User: Here is an 80-residue minibinder: SSEEEEEAFEALEQIMEEALEAYREALESGDGGSESRAEIAFDPQAAFNNLASKYEDDDDIFFEIMRRKDAKQDVFLAYQ
Its target is a thiamine-binding protein domain-containing protein: MATADLTIIGLGRPDASAREYIAAVQRRLAAQDRVKFQMHAMGTSLEGETADVLALVGELHAVPFELGIPRVYTVLKLDERRDKPGQTLDDKVRSVEELLKED

The two are predicted to dock like this:
């Protein structure tokens, strides 16, 4: 399982707005259910099996090329944890809360 | 130039401030967060991407834009 943050920047067409290819990336994200995602103002958060996350990143990186952008700069921060199998973002918060409880 | 650098970094700061404010407002609305975040993310991400691509041939400016966004993003994610 991995969590990631992704930024995709189209280059080489400075007079073209990024809105079009960002919307295409969002549509591609919404068209699959293997990787959990949240688009936010600072980028896109991903969560899923590591192989699925990396495969999706490769697919999304190509989206601006499909729209005629000639160069793509992509930043991926990937965090994979195997010492706590099955942990999710919600589980991290819940795990802290369970430690603080007194039964 | 130093004027061009100042212009780029002022624009970046404004974009980052607007992005953080838009995110905070979406969380305060409480109306199914994912859609609100997605809707807000399109505009700030486009603004950032447009700014960065304007300086694609100036490595000093381009990568400093990346570094500054990355630093702000880390602070932003730490509060989630």
């Amino acid at each position: 399982m991995a969590t990631a943050d992704l930024t995709i920047i189209g280059l080489g067409r400075p007079d073209a707005s990024a809105r079009e290819y960002i919307a295409a990336v969002q549509r591609r994200l919404a068209a699959q259910d293997r990787v959990k995602f949240q688009m936010h103002a600072m980028g896109t958060s991903l969560e899923g099996e590591t192989a699925d996350v990396l495969a999706l990143v490769g697919e999304l990186h190509a989206v601006p090329f499909e729209l005629g952008i000639p160069r793509v700069y992509t930043v991926l921060k990937l965090d994979e944890r195997r010492d706590k199998p099955g942990q999710t973002l919600d589980d991290k918060v819940r795990s802290v809360e369970e430690l603080l409880k007194e039964d | 130039s130093s004027e061009e650098e100042e212009e780029a970094f002022e624009a970046l700061e404004q974009i980052m401030e607007e992005a953080l404010e838009a995110y905070r407002e979406a969380l305060e609305s409480g109306d199914g967060g994912s859609e609100s975040r997605a809707e807000i993310a399109f505009d700030p991400q486009a603004a950032f991407n447009n700014l960065a691509s304007k300086y694609e041939d100036d490595d000093d400016i381009f990568f400093e834009i990346m570094r500054r966004k990355d630093a702000k993003q880390d602070v932003f994610l730490a509060y989630q």
How does it sit?

Model: The binder's second helix lies against the target helix carrying Ala18, Arg19 and Ile22. Its third helix covers target strand residues Ile9, Leu11 and Tyr73, and several side chains surround the target's loop residue Met42. All structures and binding effects here are computed, with no experimental test. Each candidate modifies the template, the best design so far.

User: Binder Asp74, in the tail, forms a salt bridge with target Lys77. True or false: D74T strengthens binding.

Model: False; predicted binding weakens. Threonine hardly reaches Lys77, and losing the charge pair probably explains the cost.

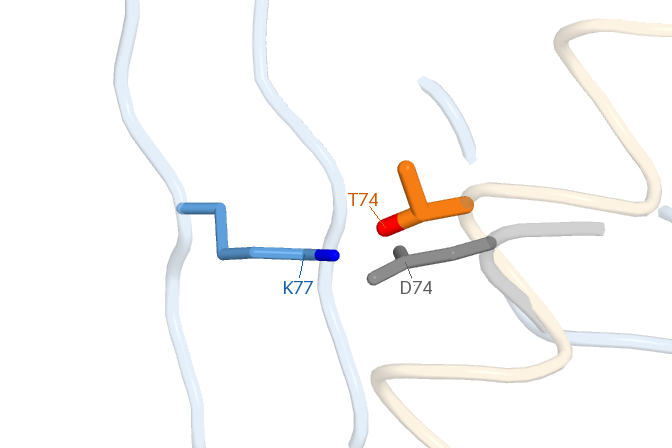
D74T beside target Lys77, with the old side chain gray, the new one orange and target residues blue. The close-ups each come from a single predicted structure, whose polar contacts are dashed; the description keeps to bonds found in a majority of the models.

User: Nearby, binder Phe76 rests on target Met42. What's the likely effect of F76L?

Model: Likely no real change. Leucine keeps that contact, apparently without needing a ring. Ties leave the template unchanged.

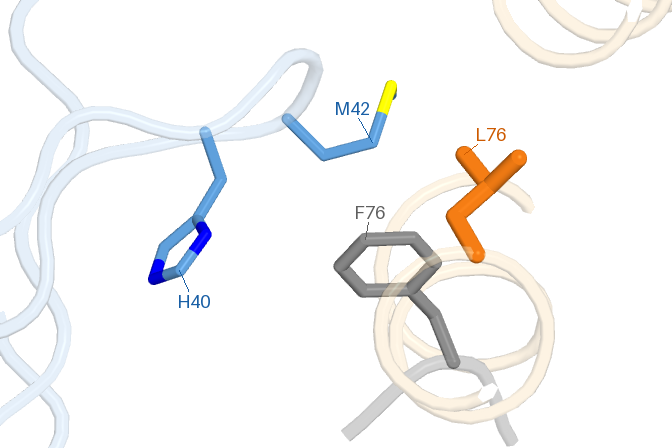
F76L with target His40 and Met42.

User: Met66, in the binder's third helix, touches target Ile9 and Tyr73. Rate M66E.

Model: Harmful, most likely. Glutamate meets target Val75 instead, and binder Asp70 ends up near the like-charged target Asp5. A charge seems ill suited to this hydrophobic patch.

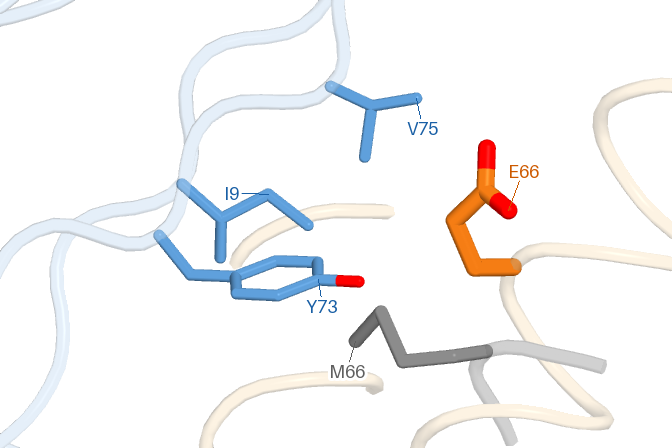
M66E with target Ile9, Tyr73 and Val75.

User: Binder Phe62, a turn earlier, lies against target Leu11 and Tyr73. True or false: F62G strengthens binding.

Model: False; predicted binding is far weaker, and the binder cannot be placed reliably. Glycine removes the hydrophobic ring and may also loosen the helix.

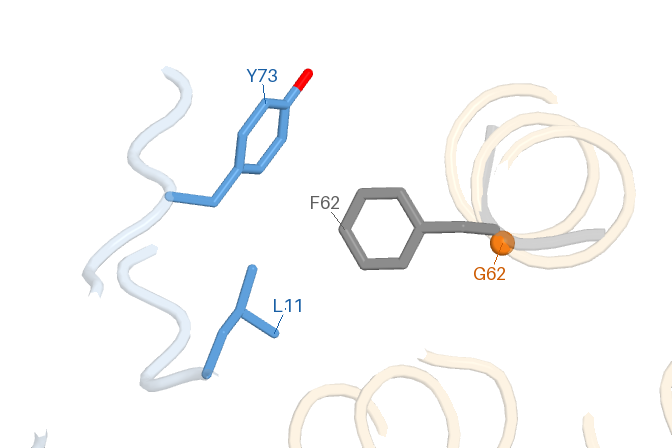
F62G laid onto the earlier design's pose, with target Leu11 and Tyr73.

User: Back to binder Met66, over target Ile9 and Tyr73. What's the likely effect of M66Y?

Model: Likely a large loss. No dependable bound arrangement emerges; perhaps a rigid ring cannot fit where flexible methionine does.

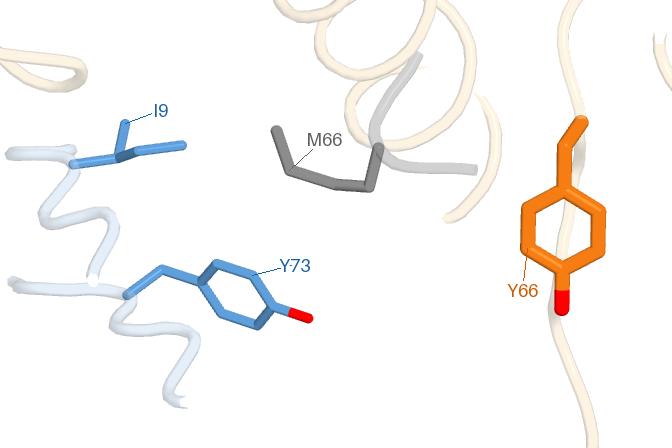
M66Y laid onto the earlier design's pose, with target Ile9 and Tyr73.

User: Asn49, in the binder's second helix, hydrogen-bonds to target Tyr21 and the Ile8 backbone, and touches Ile9 and Ala18. Rate N49I.

Model: Harmful, most likely. Isoleucine contacts target Ile9, Ala18 and Ile22 but makes neither bond. Binder Gln45 also loses its bonds to the target's His40 and Gly43 backbone. Hydrophobic contact apparently cannot replace this polar network.

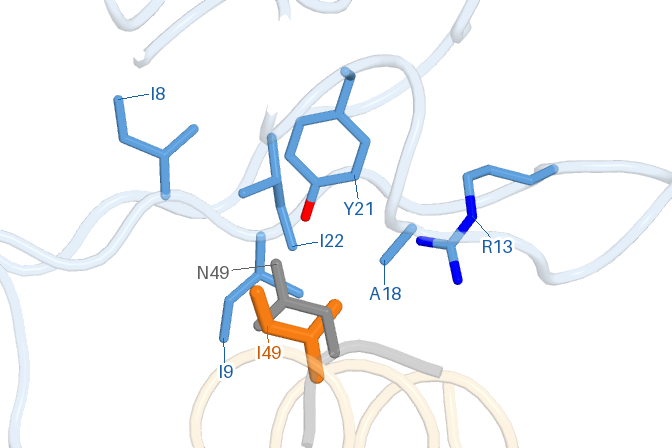
N49I with target Ile8, Ile9, Ala18, Tyr21 and Ile22.

User: Binder loop residue Glu56 touches target Leu11 and hydrogen-bonds to the Gly12 backbone. True or false: E56L strengthens binding.

Model: False; modelled binding is much weaker, with no trustworthy placement. A bulky hydrophobic group may suit this loop poorly, though there are no contacts to confirm that.

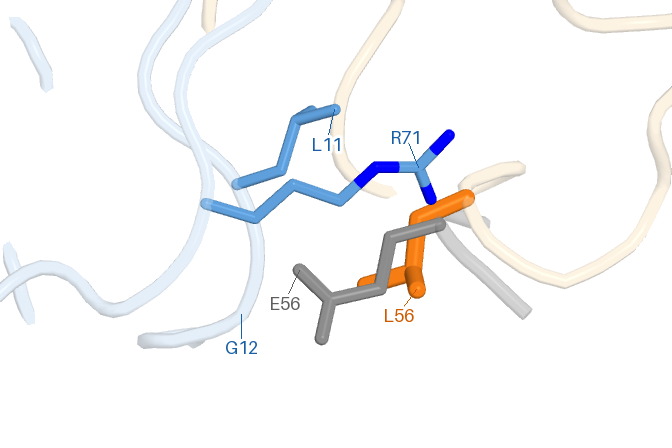
E56L with target Leu11, Gly12 and Arg71.

User: Phe42, in the binder's second helix, contacts target Ile22, Ala23, Gln26 and Met39. What's the likely effect of F42L?

Model: A predicted gain in binding. Leucine settles against target Arg19, Ile22 and Ala23, while binder Gln45 and Asn49 also reach Ile22. The smaller side chain may let the helices nest more closely. This candidate becomes the template.

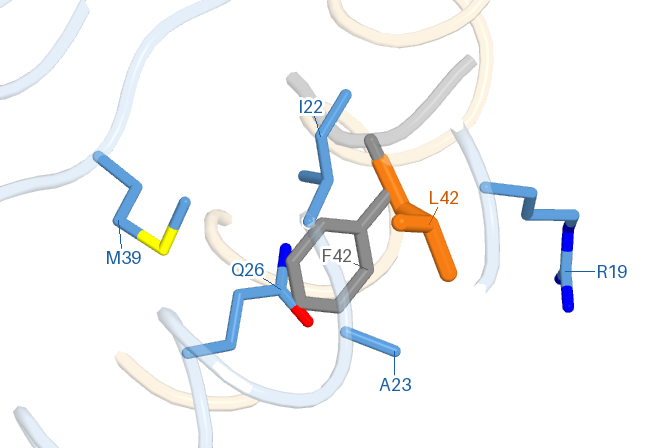
F42L with target Arg19, Ile22, Ala23, Gln26 and Met39.

User: Binder Glu56 still meets target Leu11 and the Gly12 backbone. Rate E56A.

Model: Neutral, most likely. Alanine keeps the Leu11 contact without the hydrogen bond. That suggests leucine's trouble came from its own size or shape rather than from losing glutamate.

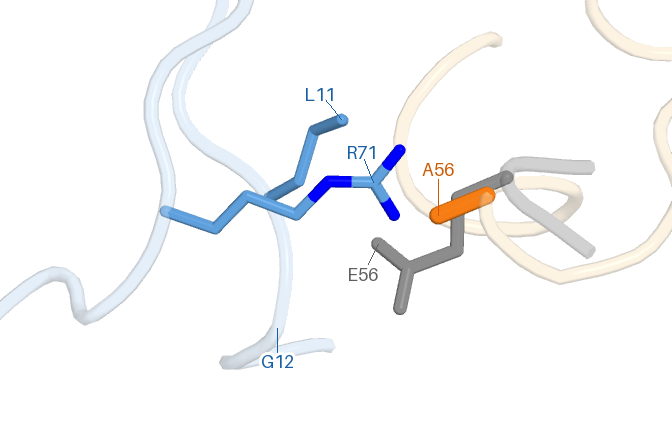
E56A with target Leu11, Gly12 and Arg71.

User: Lys69, in the binder's third helix, touches target Met42 and hydrogen-bonds to its backbone and to Thr7. True or false: K69S strengthens binding.

Model: False; binding is expected to weaken. Serine still touches Met42 but seems too short to make either bond.

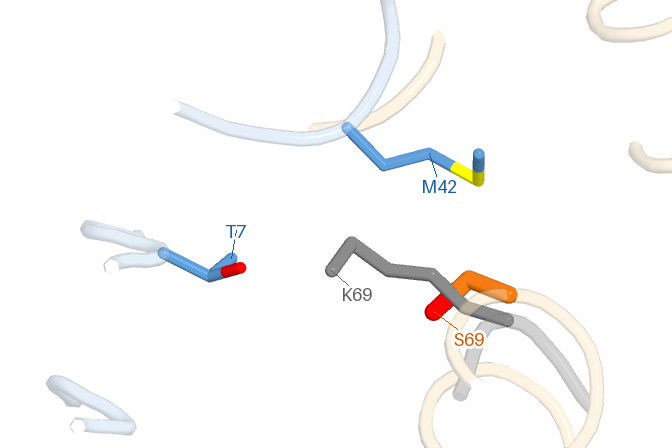
K69S with target Thr7 and Met42.

User: Asn50, in the binder's second helix, hydrogen-bonds to the target's Ala18 backbone. What's the likely effect of N50D?

Model: Likely little difference. Aspartate is similar in size and keeps the bond, so the added charge appears tolerated.

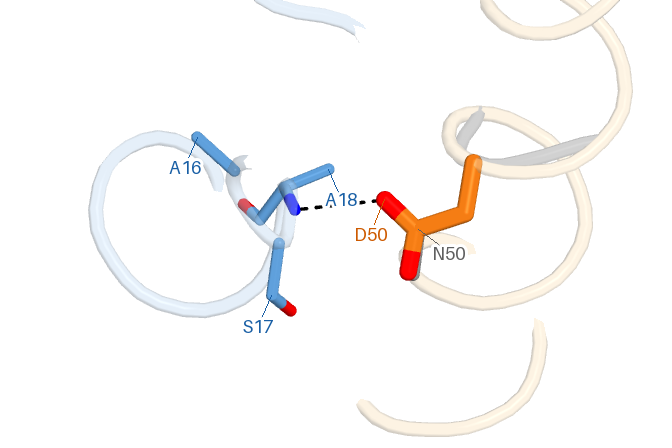
N50D with target Ala16, Ser17 and Ala18.

User: Return to binder Lys69, bridging target Thr7 and the Met42 backbone. Rate K69R.

Model: Neutral, most likely. Arginine preserves both bonds, supporting the idea that this position needs a long hydrogen-bond donor.

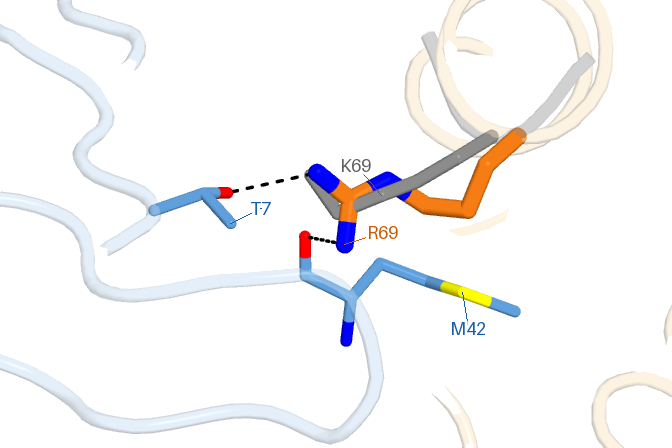
K69R with target Thr7 and Met42.

User: Arg37, in the binder's second helix, only grazes target Gln38 and Met39. True or false: R37K strengthens binding.

Model: False; predicted binding is essentially unchanged. Lysine retains the charge and rests against Gln38, while contacts gained and lost elsewhere may cancel out.

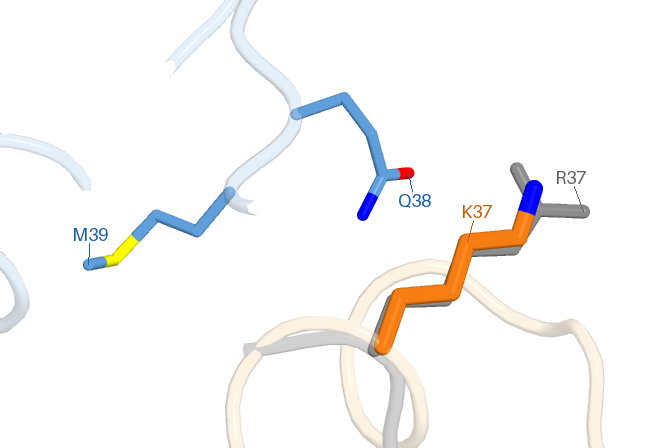
R37K with target Gln38 and Met39.

User: Gln73, in the binder's tail, hydrogen-bonds to target Asp5 and touches His40. What's the likely effect of Q73A?

Model: Likely no real change. Alanine makes no lasting target contact, so glutamine's interactions seem dispensable.

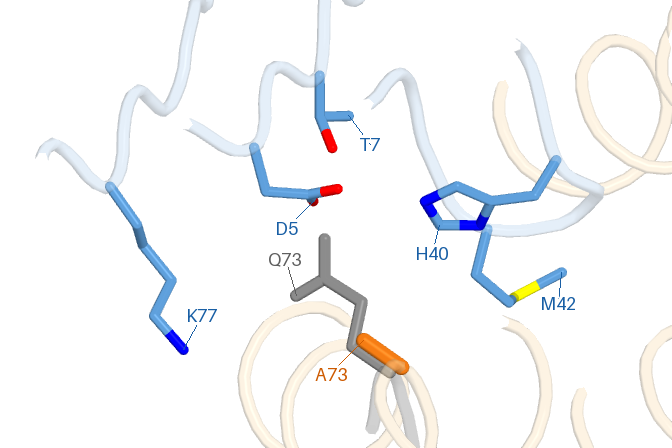
Q73A with target Asp5, His40 and Met42.

User: The backbone of binder Ala38, in the second helix, hydrogen-bonds to target Gln26. Rate A38H.

Model: Probably neutral. Histidine lies against target Gln26, Phe37 and Met39, but the hydrogen bond disappears, possibly an even trade.

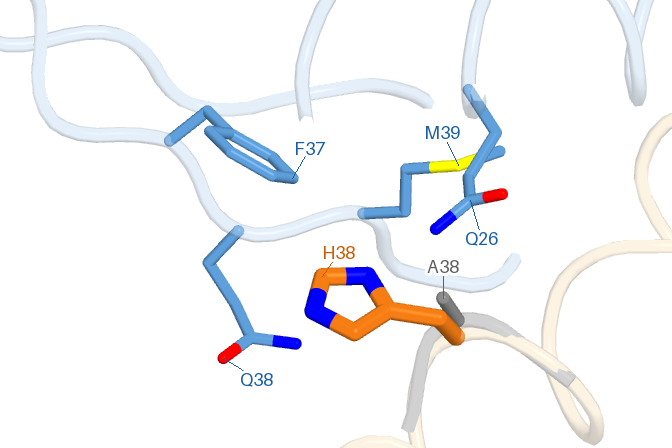
A38H with target Gln26, Phe37 and Met39.

User: Consider binder Phe62 again, against target Leu11 and Tyr73. True or false: F62H strengthens binding.

Model: False; computed binding gets weaker. Histidine holds no stable target contact, and binder Phe63 loses target Tyr73 too. A smaller, more polar ring seems a poor match for this surface.

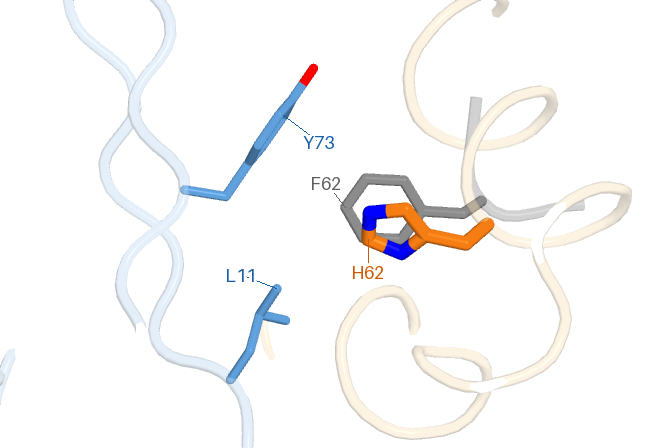
F62H with target Leu11 and Tyr73.

User: Gln80, at the binder's C-terminus, touches target Gln38 and His40. What's the likely effect of Q80S?

Model: Likely no real change. Serine just brushes Gln38, suggesting these terminal contacts contribute little.

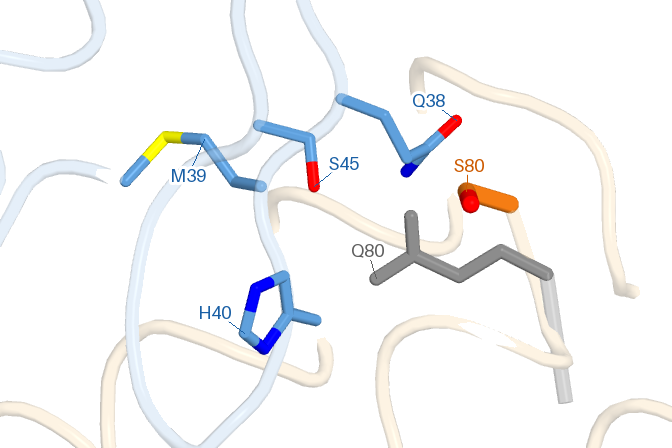
Q80S with target Gln38 and His40.

User: Asp70, in the binder's third helix, forms a salt bridge with target Lys77. Rate D70L.

Model: Neutral, most likely. Leucine finds target Val75, while binder Asp74 regains a bridge to Lys77 that the current template lacks, which may compensate.

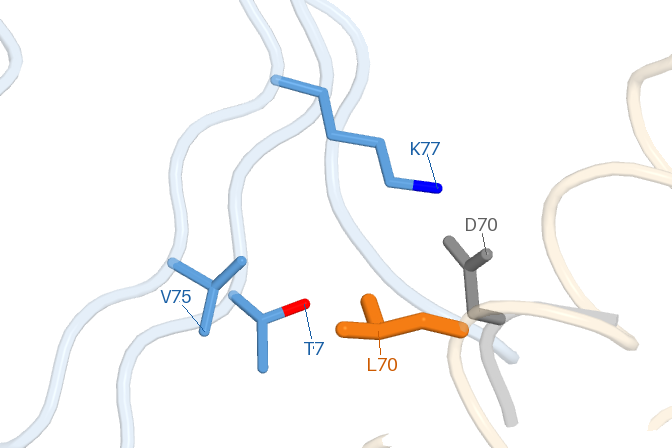
D70L with target Thr7, Val75 and Lys77.

User: Tyr23, in the binder's first helix, has no consistent target contact. True or false: Y23D strengthens binding.

Model: True, predicted binding improves. Aspartate touches target His40 and Ala41 and hydrogen-bonds to the Ala41 backbone. Binder Ala19 now meets target Ala41 and Met42, while binder Phe76 leaves them. The short acceptor plausibly lets the first helix approach this loop. The substitution joins the template.

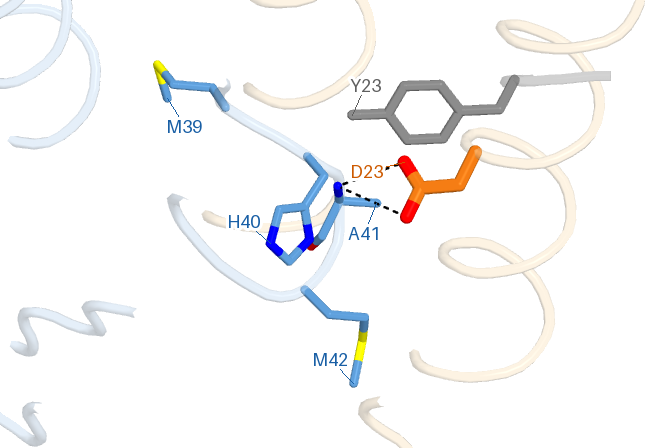
Y23D with target His40, Ala41 and Met42.

User: Which design comes out best overall?

Model: The one carrying F42L and Y23D, predicted to bind far better than the start, with a confidently modelled interface: SSEEEEEAFEALEQIMEEALEADREALESGDGGSESRAEIALDPQAAFNNLASKYEDDDDIFFEIMRRKDAKQDVFLAYQ

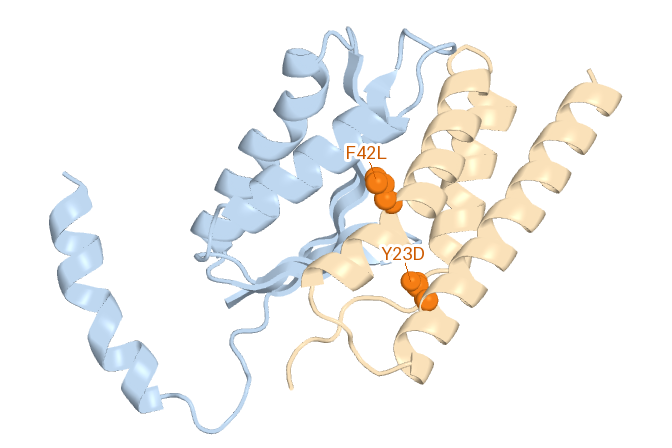
The final complex, with the target pale blue, the binder pale orange and the changed side chains as orange spheres.

User: What does this target want from a binder?

Model: The predictions favor hydrophobic cover for target Ile9, Leu11 and Tyr73, supplied by binder Phe62 and flexible Met66. Against the target helix, they prefer leucine to phenylalanine at binder position 42. They also favor polar groups that reach the target's backbone: binder Asp23, Asn49, and a long donor, lysine or arginine, at 69. An acidic partner for target Lys77 seems worth keeping, particularly binder Asp74.

Binder positions 37, 38, 50, 70, 73, 76 and 80 tolerate the substitutions tried without benefiting. The predictions argue against glycine or histidine at 62, glutamate or tyrosine at 66, isoleucine at 49, serine at 69 and threonine at 74. At 56 they accept glutamate or alanine, but strongly disfavor leucine.